# Nanobody recognition of a four-helix bundle copper-binding protein

The target was a bacterial copper-binding protein with a four-helix bundle fold, and the binder was a nanobody.

Target sequence: MHTVTAMINAHPNTTDGLDVAKLAECIAACFECAATCTSCADACLAEDMVAELRDCIRTDLDCADICATTGMVLSRRTGSDLTTVKAQLEACRVACAECASECEQHAGMHEHCKVCAEACRRCEKACEELLAVIGN

Starting nanobody: EVQLVESGGGLVQPGGSLRLSCAASDYSFVAHPYGWYRQAPGKGREFVAAIYEEDKTYYADSVKGRFTISRDNSKNTVYLQMNSLRAEDTAVYYCAAKVEDDYRKMYWGQGTQVTVSS

Predicted complex (target, then binder):
């Protein structure tokens, strides 16, 4: 969080009309979610129950890719068109919700799934809140 | 080698209660977590509940508020209290555990039948 906010404030583009707190939280949540889903998919592969975790692995991998891309796109403030940013945020929100739901089914016996679900719910909420305040 | 032994299954009317027990055969066994799964005929194995050493518990949505998992570390036993039983709770219930030095491996009991019939 500290470095993300510091980069937003240090950027030469003005923060006028920008909800810095929501942007910073969403960027941070996206990168944390990407890293966590990446690790969770790999942890699922290491489980003896791997056959029952196939859907979790796939949703982790998809969510990790989408969240990493979202964090990178949101970190860029020199663009003039928010259409692509909003579409990516909506895709990320959905991917995080689906991943959280899948990981929650396995959280009782696989702590890595519990941790991943929490990161996905944080990211889902951050995407939703940023979408609500991001301009056209 | 850890062996898990379930008991307490049986036939019960809808709305009734049962208490399942799962005992580990080796008291040197340290499990984190213990859990319960169930399997109805023709369906895949489904998570029910889990309990960690710090007594943090997890429940499937379908059993929240009706089932309670607990454990007695002095007996190396985990329990599943099942209240307000419904026909859809009919299944073979399996005890499961992970050990702290190899979380890849899941240890399973033989299963105990729970039948909820009107």
């Amino acid at each position: 969080m500290h470095t993300v906010t510091a980069m937003i404030n240090a950027h030469p583009n003005t923060t006028d009309g920008l909800d810095v707190a929501k942007l910073a939280e969403c960027i941070a949540a996206c990168f944390e979610c990407a890293a966590t889903c990446t690790s969770c998919a790999d942890a699922c592969l290491a489980e003896d129950m791997v056959a029952e975790l196939r859907d979790c692995i796939r949703t982790d991998l998809d969510c990790a890719d989408i969240c990493a891309t979202t964090g990178m796109v949101l970190s860029r403030r020199t663009g003039s068109d928010l259409t692509t940013v909003k579409a990516q945020l909506e895709a990320c929100r959905v991917a995080c919700a689906e991943c959280a739901s899948e990981c929650e089914q396995h959280a009782g016996m696989h702590e890595h799934c519990k941790v991943c679900a929490e990161a996905c719910r944080r990211c889902e909420k951050a995407c939703e809140e940023l979408l609500a305040v991001i301009g056209n | 080698e850890v062996q898990l032994v379930e008991s307490g299954g049986g036939l019960v009317q809808p709305g009734g209660s049962l208490r399942l027990s799962c005992a580990a055969s080796d008291y040197s066994f340290v499990a984190h977590p213990y859990g319960w799964y169930r399997q109805a005929p023709g369906k895949g194995r489904e998570f029910v509940a889990a309990i960690y050493e710090e007594d943090k518990t997890y429940y499937a949505d379908s059993v929240k508020g009706r089932f309670t998992i607990s454990r007695d570390n002095s007996k190396n036993t985990v329990y599943l209290q099942m209240n307000s039983l419904r026909a859809e709770d009919t299944a073979v219930y399996y005890c499961a555990a992970k050990v702290e030095d190899d979380y890849r491996k899941m240890y399973w009991g033989q299963g105990t039948q729970v039948t909820v019939s009107s």

The site comprised two target loops, Glu47 to Met49 and Gly108 to His110, together with the adjoining helical residues Ala46, Glu52, Ala107, Glu111 and Lys114. Numbering is sequential along each chain and follows no antibody scheme. All structures and effects described here were computed, and none was confirmed by experiment. Each mutant was built from, and compared with, the best design so far, called the template.

## CDR1 and CDR3 along the target loops

The first mutant carried P33T and G35F in CDR1, where Pro33 rested against target Met109 and Gly35 grazed it. Predicted binding dropped. No reliable pose emerged, so the new contacts were unknown, but a phenyl ring in place of glycine may have crowded the methionine.

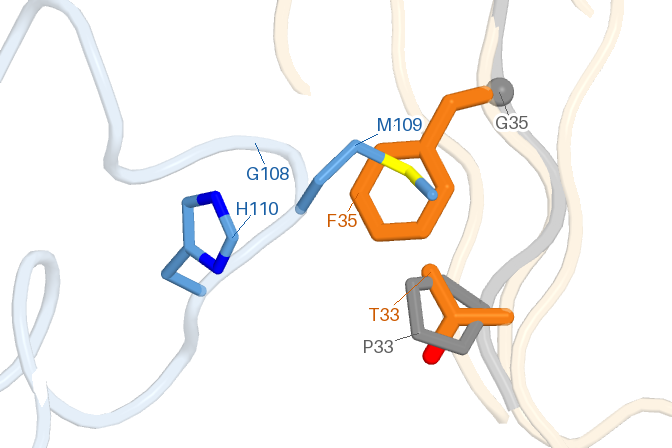
P33T and G35F overlaid on the template pose, with old side chains in gray, new ones in orange and target Gly108, Met109 and His110 in blue. Dashes in these pictures mark polar contacts in a single prediction; the text counts only contacts that most of the models share.

Y34G was paired with R104V. Binder Tyr34 brushed target Met109, while Arg104 lay along target Ala46, Glu47 and Asp48, hydrogen bonding to the backbones of Ala46 and Asp48. The computed effect on binding was unfavorable. The binder could not be placed with confidence, perhaps because CDR1 lost aromatic support or branched valine strained CDR3.

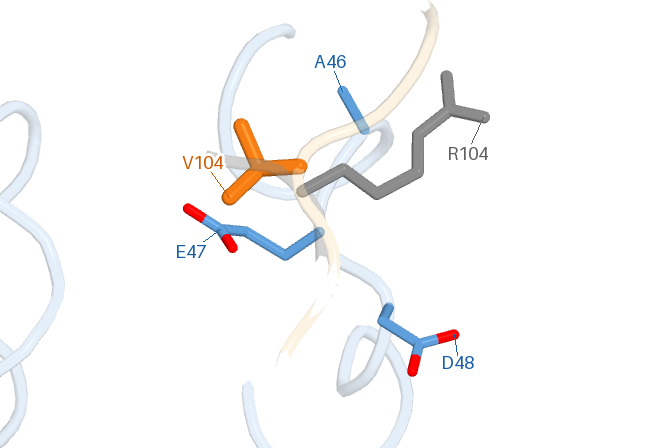
R104V beside target Ala46, Glu47 and Asp48.

Y34F, G35V, Y52R and K98D came together. Binder Tyr34 and Gly35 skimmed target Met109, and Tyr52 contacted target Gly108 and Glu111. Binder Lys98 formed a salt bridge with target Glu47 and hydrogen bonds to His110 and the Met109 backbone. I read the prediction as a loss for binding. The pose was unresolved, although an aspartate facing Glu47 was a plausible source of repulsion.

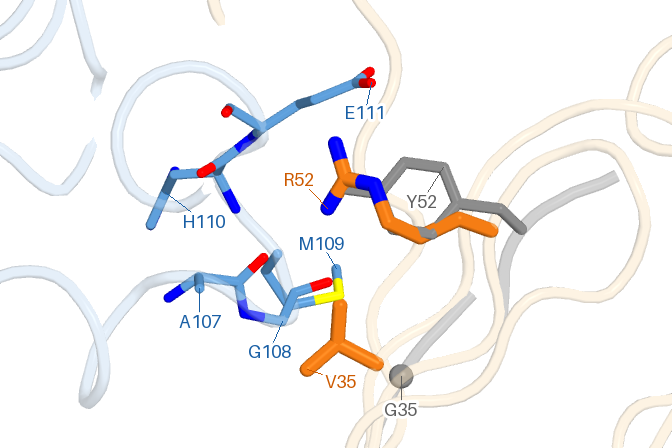
Y52R and G35V overlaid on the template pose, near target Ala107 to Glu111.

P33A and Y103L replaced the proline resting on target Met109 and a tyrosine at the fringe of target Glu47. Modelled binding stayed about level, and neither swap was kept. Ala33 still lay against Met109, Leu103 remained peripheral, and binder His32 gained a hydrogen bond to target Glu111. Both nonpolar replacements apparently preserved what their predecessors had supplied.

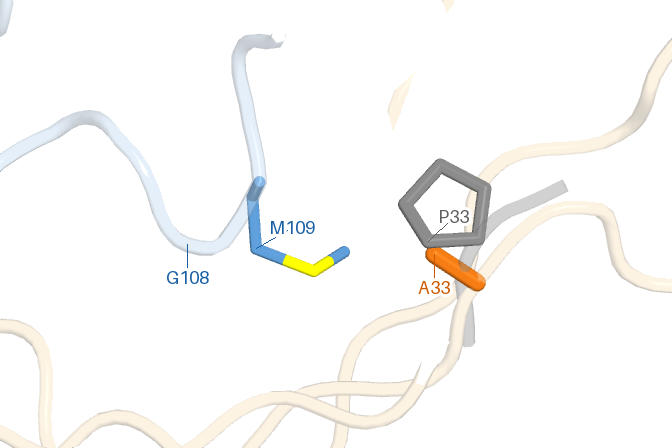
P33A beside target Gly108 and Met109.

## The CDR2 and CDR3 flanks

Y58E and R104Q altered both flanks, where Tyr58 lay against target Ala107, Gly108 and Lys114, and Arg104 ran along target Ala46 to Asp48. The pair was predicted to be unfavorable for binding, with no dependable pose. Glutamate might have attracted Lys114, but was probably a poor substitute for a ring lying over small residues.

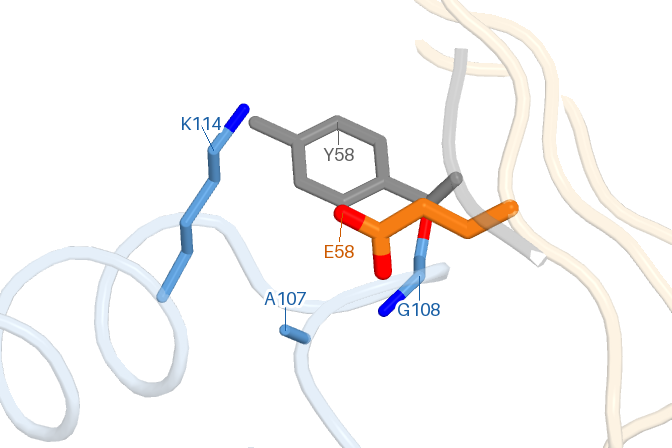
Y58E beside target Ala107, Gly108 and Lys114.

G35Y and R104Y put tyrosines in place of the glycine near target Met109 and the arginine bonded to target Ala46 and Asp48. I took the computed result as a loss for binding. The new contacts could not be assigned, and either ring may have lacked room.

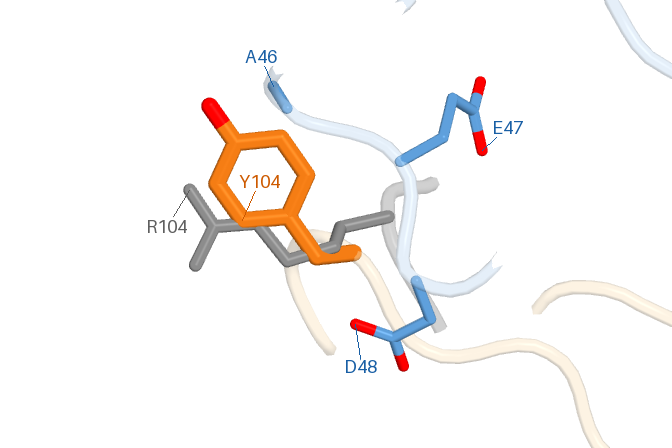
R104Y overlaid on the template pose, near target Ala46, Glu47 and Asp48.

A50I, Y52G, K56R and Y58L remodelled CDR2. Binder Ala50 had sat against target Gly108 and Met109, both tyrosines had touched Gly108, and Lys56 had stood near the like charge of target Lys114. Expected binding fell, and the pose became uncertain. Losing both rings, along with the hydrogen bond from Tyr52 to the Gly108 backbone, plausibly uncovered this loop, while arginine left the charge conflict in place.

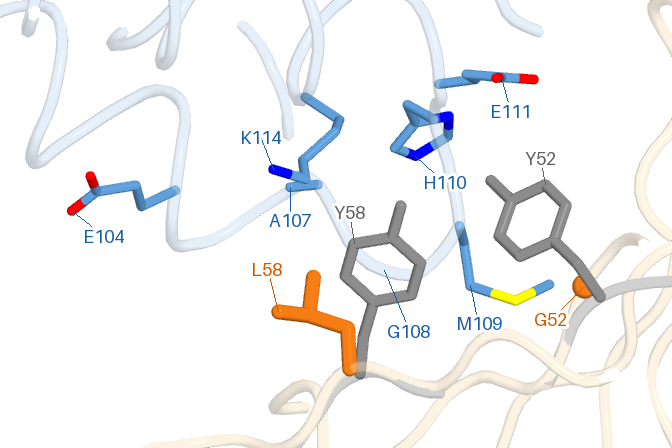
Y52G and Y58L overlaid on the template pose, near target Ala107 to Glu111 and Lys114.

## The surface around target Gly108 and Met109

A96V, A97Q, K98R and M106Q all lay in CDR3. The alanines had only glancing contact with target Met109, Lys98 paired with target Glu47, and Met106 nestled against target Met49 and Met109. The modelled effect on binding was unfavorable. No clear pose was obtained, but glutamine may have been too polar for the methionines, or arginine the wrong shape for the bonds lysine made.

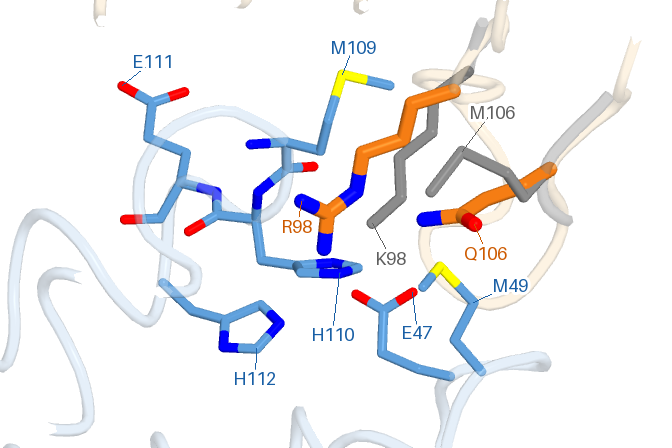
K98R and M106Q overlaid on the template pose, near target Glu47, Met49, Met109 and His110.

H32I and A97Y changed a histidine with no persistent target contact and an alanine that grazed target Met109. As I read it, the prediction was a loss for binding, again without a settled pose. The sparse original contacts did not explain this result.

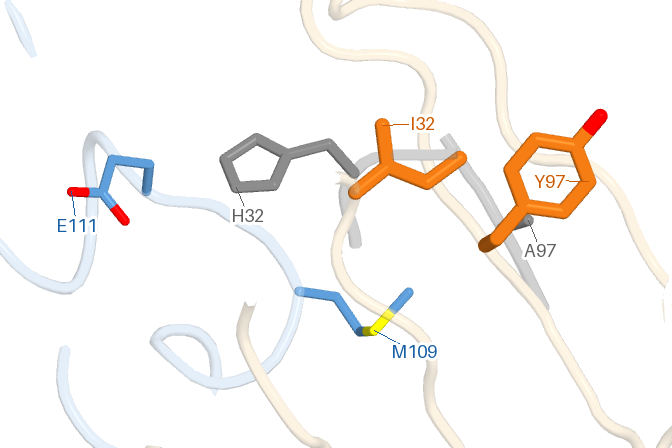
A97Y and H32I with target Met109 and Glu111.

A50T was combined with R104F. Binder Ala50 had fitted against target Gly108 and Met109, and Arg104 had followed target Ala46 to Asp48. Predicted binding declined, leaving no trustworthy pose. Threonine may have been too large or polar for its niche, and a phenyl ring could offer no hydrogen bond to Ala46.

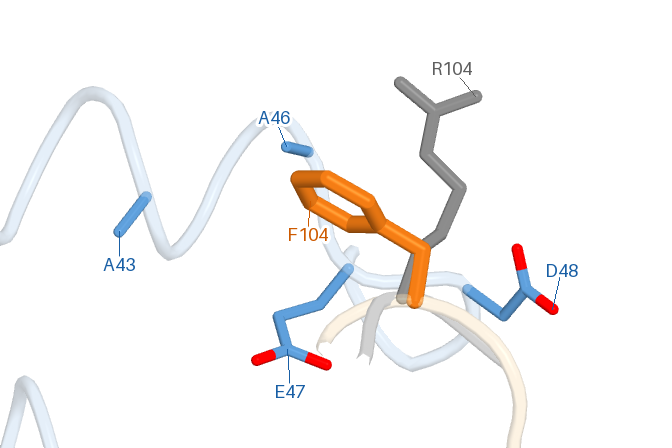
R104F overlaid on the template pose, near target Ala43, Ala46, Glu47 and Asp48.

Y58Q and M106W replaced the ring over target Ala107, Gly108 and Lys114 and the methionine against target Met49 and Met109. The computed verdict on binding was unfavorable. The geometry was indeterminate, but glutamine lacks an aromatic face, and rigid tryptophan may not have fitted where flexible methionine had.

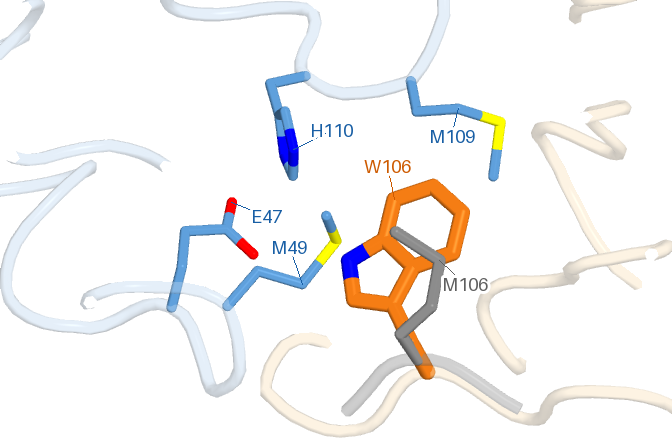
M106W overlaid on the template pose, near target Glu47, Met49, Met109 and His110.

P33K and Y58S exchanged the proline on target Met109 and the tyrosine spanning target Ala107, Gly108 and Lys114. I counted this a predicted loss for binding. With no credible pose to inspect, I could only infer a cost from placing a charge beside methionine, removing the ring, or both.

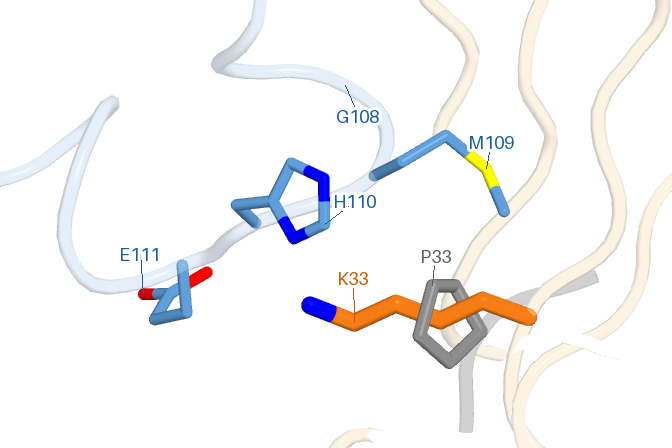
P33K beside target Gly108 to Glu111.

G35S and Y58F added a small polar side chain where glycine brushed target Met109 and removed the hydroxyl from the ring over target Gly108. Modelled binding dropped, and the binder's placement was unreliable. At least one position therefore seemed sensitive to even a conservative swap.

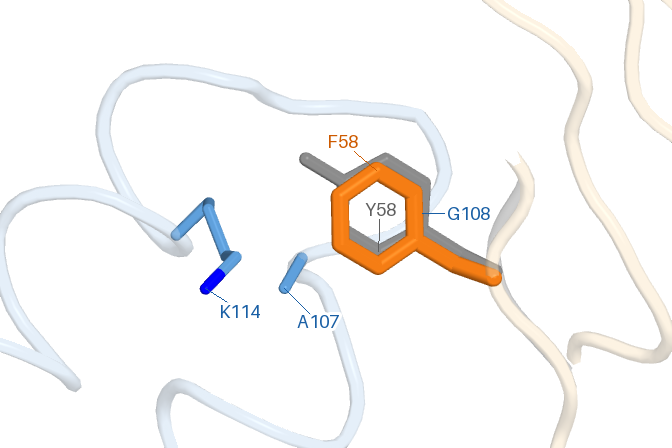
Y58F overlaid on the template pose, near target Ala107, Gly108 and Lys114.

## The CDR loops from target Asp48 to Lys114

A31I was paired with R104G. Binder Ala31 had no lasting target contact, whereas Arg104 lay along target Ala46 to Asp48. The predicted effect on binding was strongly favorable, and this mutant replaced the starting design as the template.

Gly104 retained only the backbone-to-backbone hydrogen bond with target Asp48, binder Met106 gained a backbone hydrogen bond to the same residue, and Ile31 made no steady contact. Glycine's flexibility may have let CDR3 settle against the loop in a way that valine, glutamine, tyrosine and phenylalanine could not. Each of those had come with another swap, however, and a contribution from Ile31 could not be excluded.

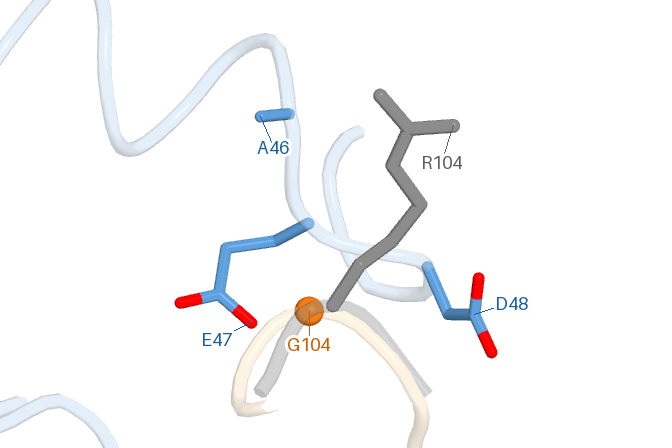
R104G beside target Ala46, Glu47 and Asp48.

Y34M and Y103L replaced tyrosines that lightly touched target Met109 and Glu47, respectively. I read the prediction as a gain for binding, and both swaps entered the template. The new residues remained marginal, and the hydrogen bond from binder Met106 to target Asp48 disappeared, so the contacts did not explain the gain. Y103L had earlier been part of a neutral pair, which hinted at Met34 without isolating it.

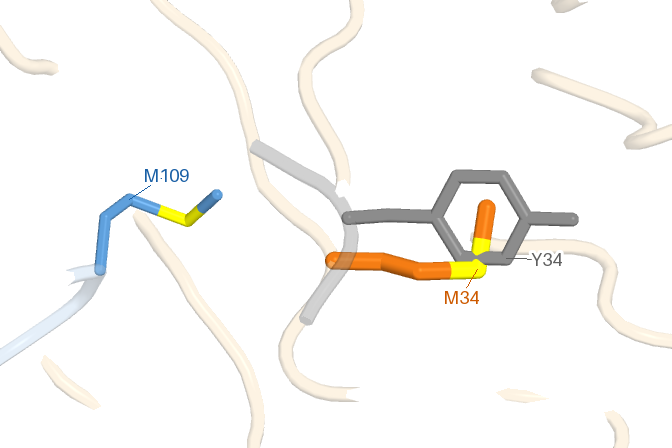
Y34M beside target Met109.

H32S, K56D, T57P and E100V were introduced together. In the template, His32 grazed target Glu111 and Lys56 grazed target Lys114, while Thr57 and Glu100 made no sustained contact. Predicted binding rose, and all four swaps were carried forward.

Asp56 formed a salt bridge with target Lys114, and binder Met106 regained its backbone hydrogen bond to target Asp48. Ser32, Pro57 and Val100 did not steadily engage the target. Turning like charges into an attractive pair was the likeliest explanation, consistent with the poorer showing of the mutant containing K56R, although the other swaps may have shaped the loops.

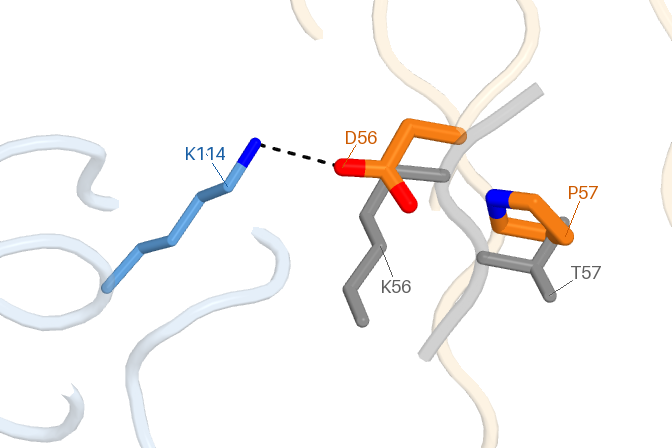
K56D and T57P with target Lys114.

G35P, A96Q, A97S and G104S altered the small residues bordering target Met109 and the glycine bonded to the backbone of target Asp48. The computed effect on binding was strongly unfavorable, and the template was retained. No convincing pose remained. Proline may have distorted its strand, glutamine may have crowded Met109, or serine may have restricted the CDR3 backbone.

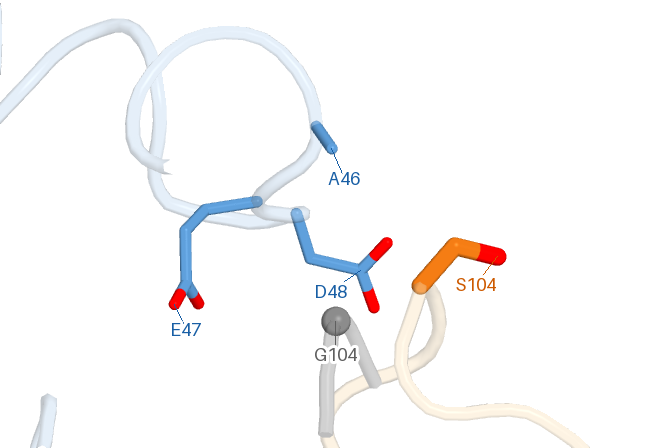
G104S overlaid on the template pose, near target Ala46, Glu47 and Asp48.

## The interface as a whole

The best design came from the sixteenth mutant and carried A31I, H32S, Y34M, K56D, T57P, E100V, Y103L and R104G. It was predicted to bind far better than the starting nanobody, although its interface was modelled with only moderate confidence.

Final nanobody: EVQLVESGGGLVQPGGSLRLSCAASDYSFVISPMGWYRQAPGKGREFVAAIYEEDDPYYADSVKGRFTISRDNSKNTVYLQMNSLRAEDTAVYYCAAKVVDDLGKMYWGQGTQVTVSS

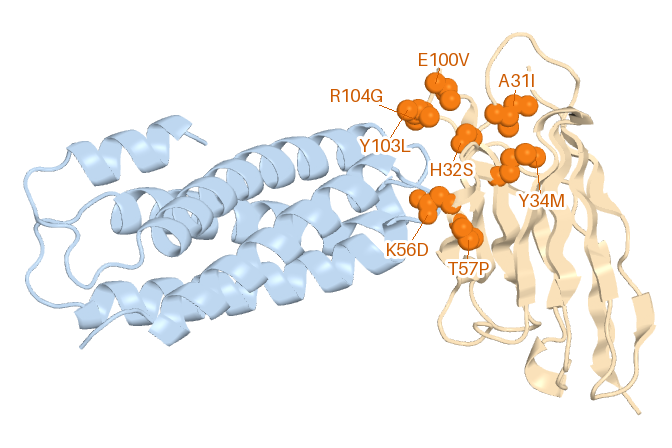
The final complex, with the target in pale blue, the binder in pale orange and side chains that differ from the start as orange spheres.

The predictions favored a nonpolar cradle for the target's methionines. Binder Pro33, Tyr37, Phe47, Ala50 and Met106 surrounded Met109, while Tyr37, Met106 and Trp108 met Met49. Alanine also appeared acceptable at position 33. Beside this core, the rings of binder Tyr52 and Tyr58 covered target Gly108 and Lys114, with Tyr52 hydrogen bonding to the backbone at target Ala107 and Glu111.

Around the core, the favored design matched charges: binder Lys98 to target Glu47, Asp56 to target Lys114, and framework Arg45, which was never varied, to target Glu52. Target Asp48 was held through backbone hydrogen bonds involving binder Gly104 and Met106, suggesting that position 104 needed flexibility more than a side chain.

The predictions disfavored mutants that gave binder position 35 a side chain, enlarged Ala50, Ala96 or Ala97, or replaced Tyr52, Tyr58, Lys98 or Met106. Because those swaps always came in combination, their individual costs remained inferences. Overall, the models favored small residues that left room for target Met109, tyrosines over its loop, a pliable backbone beside target Asp48 and complementary charges at the rim.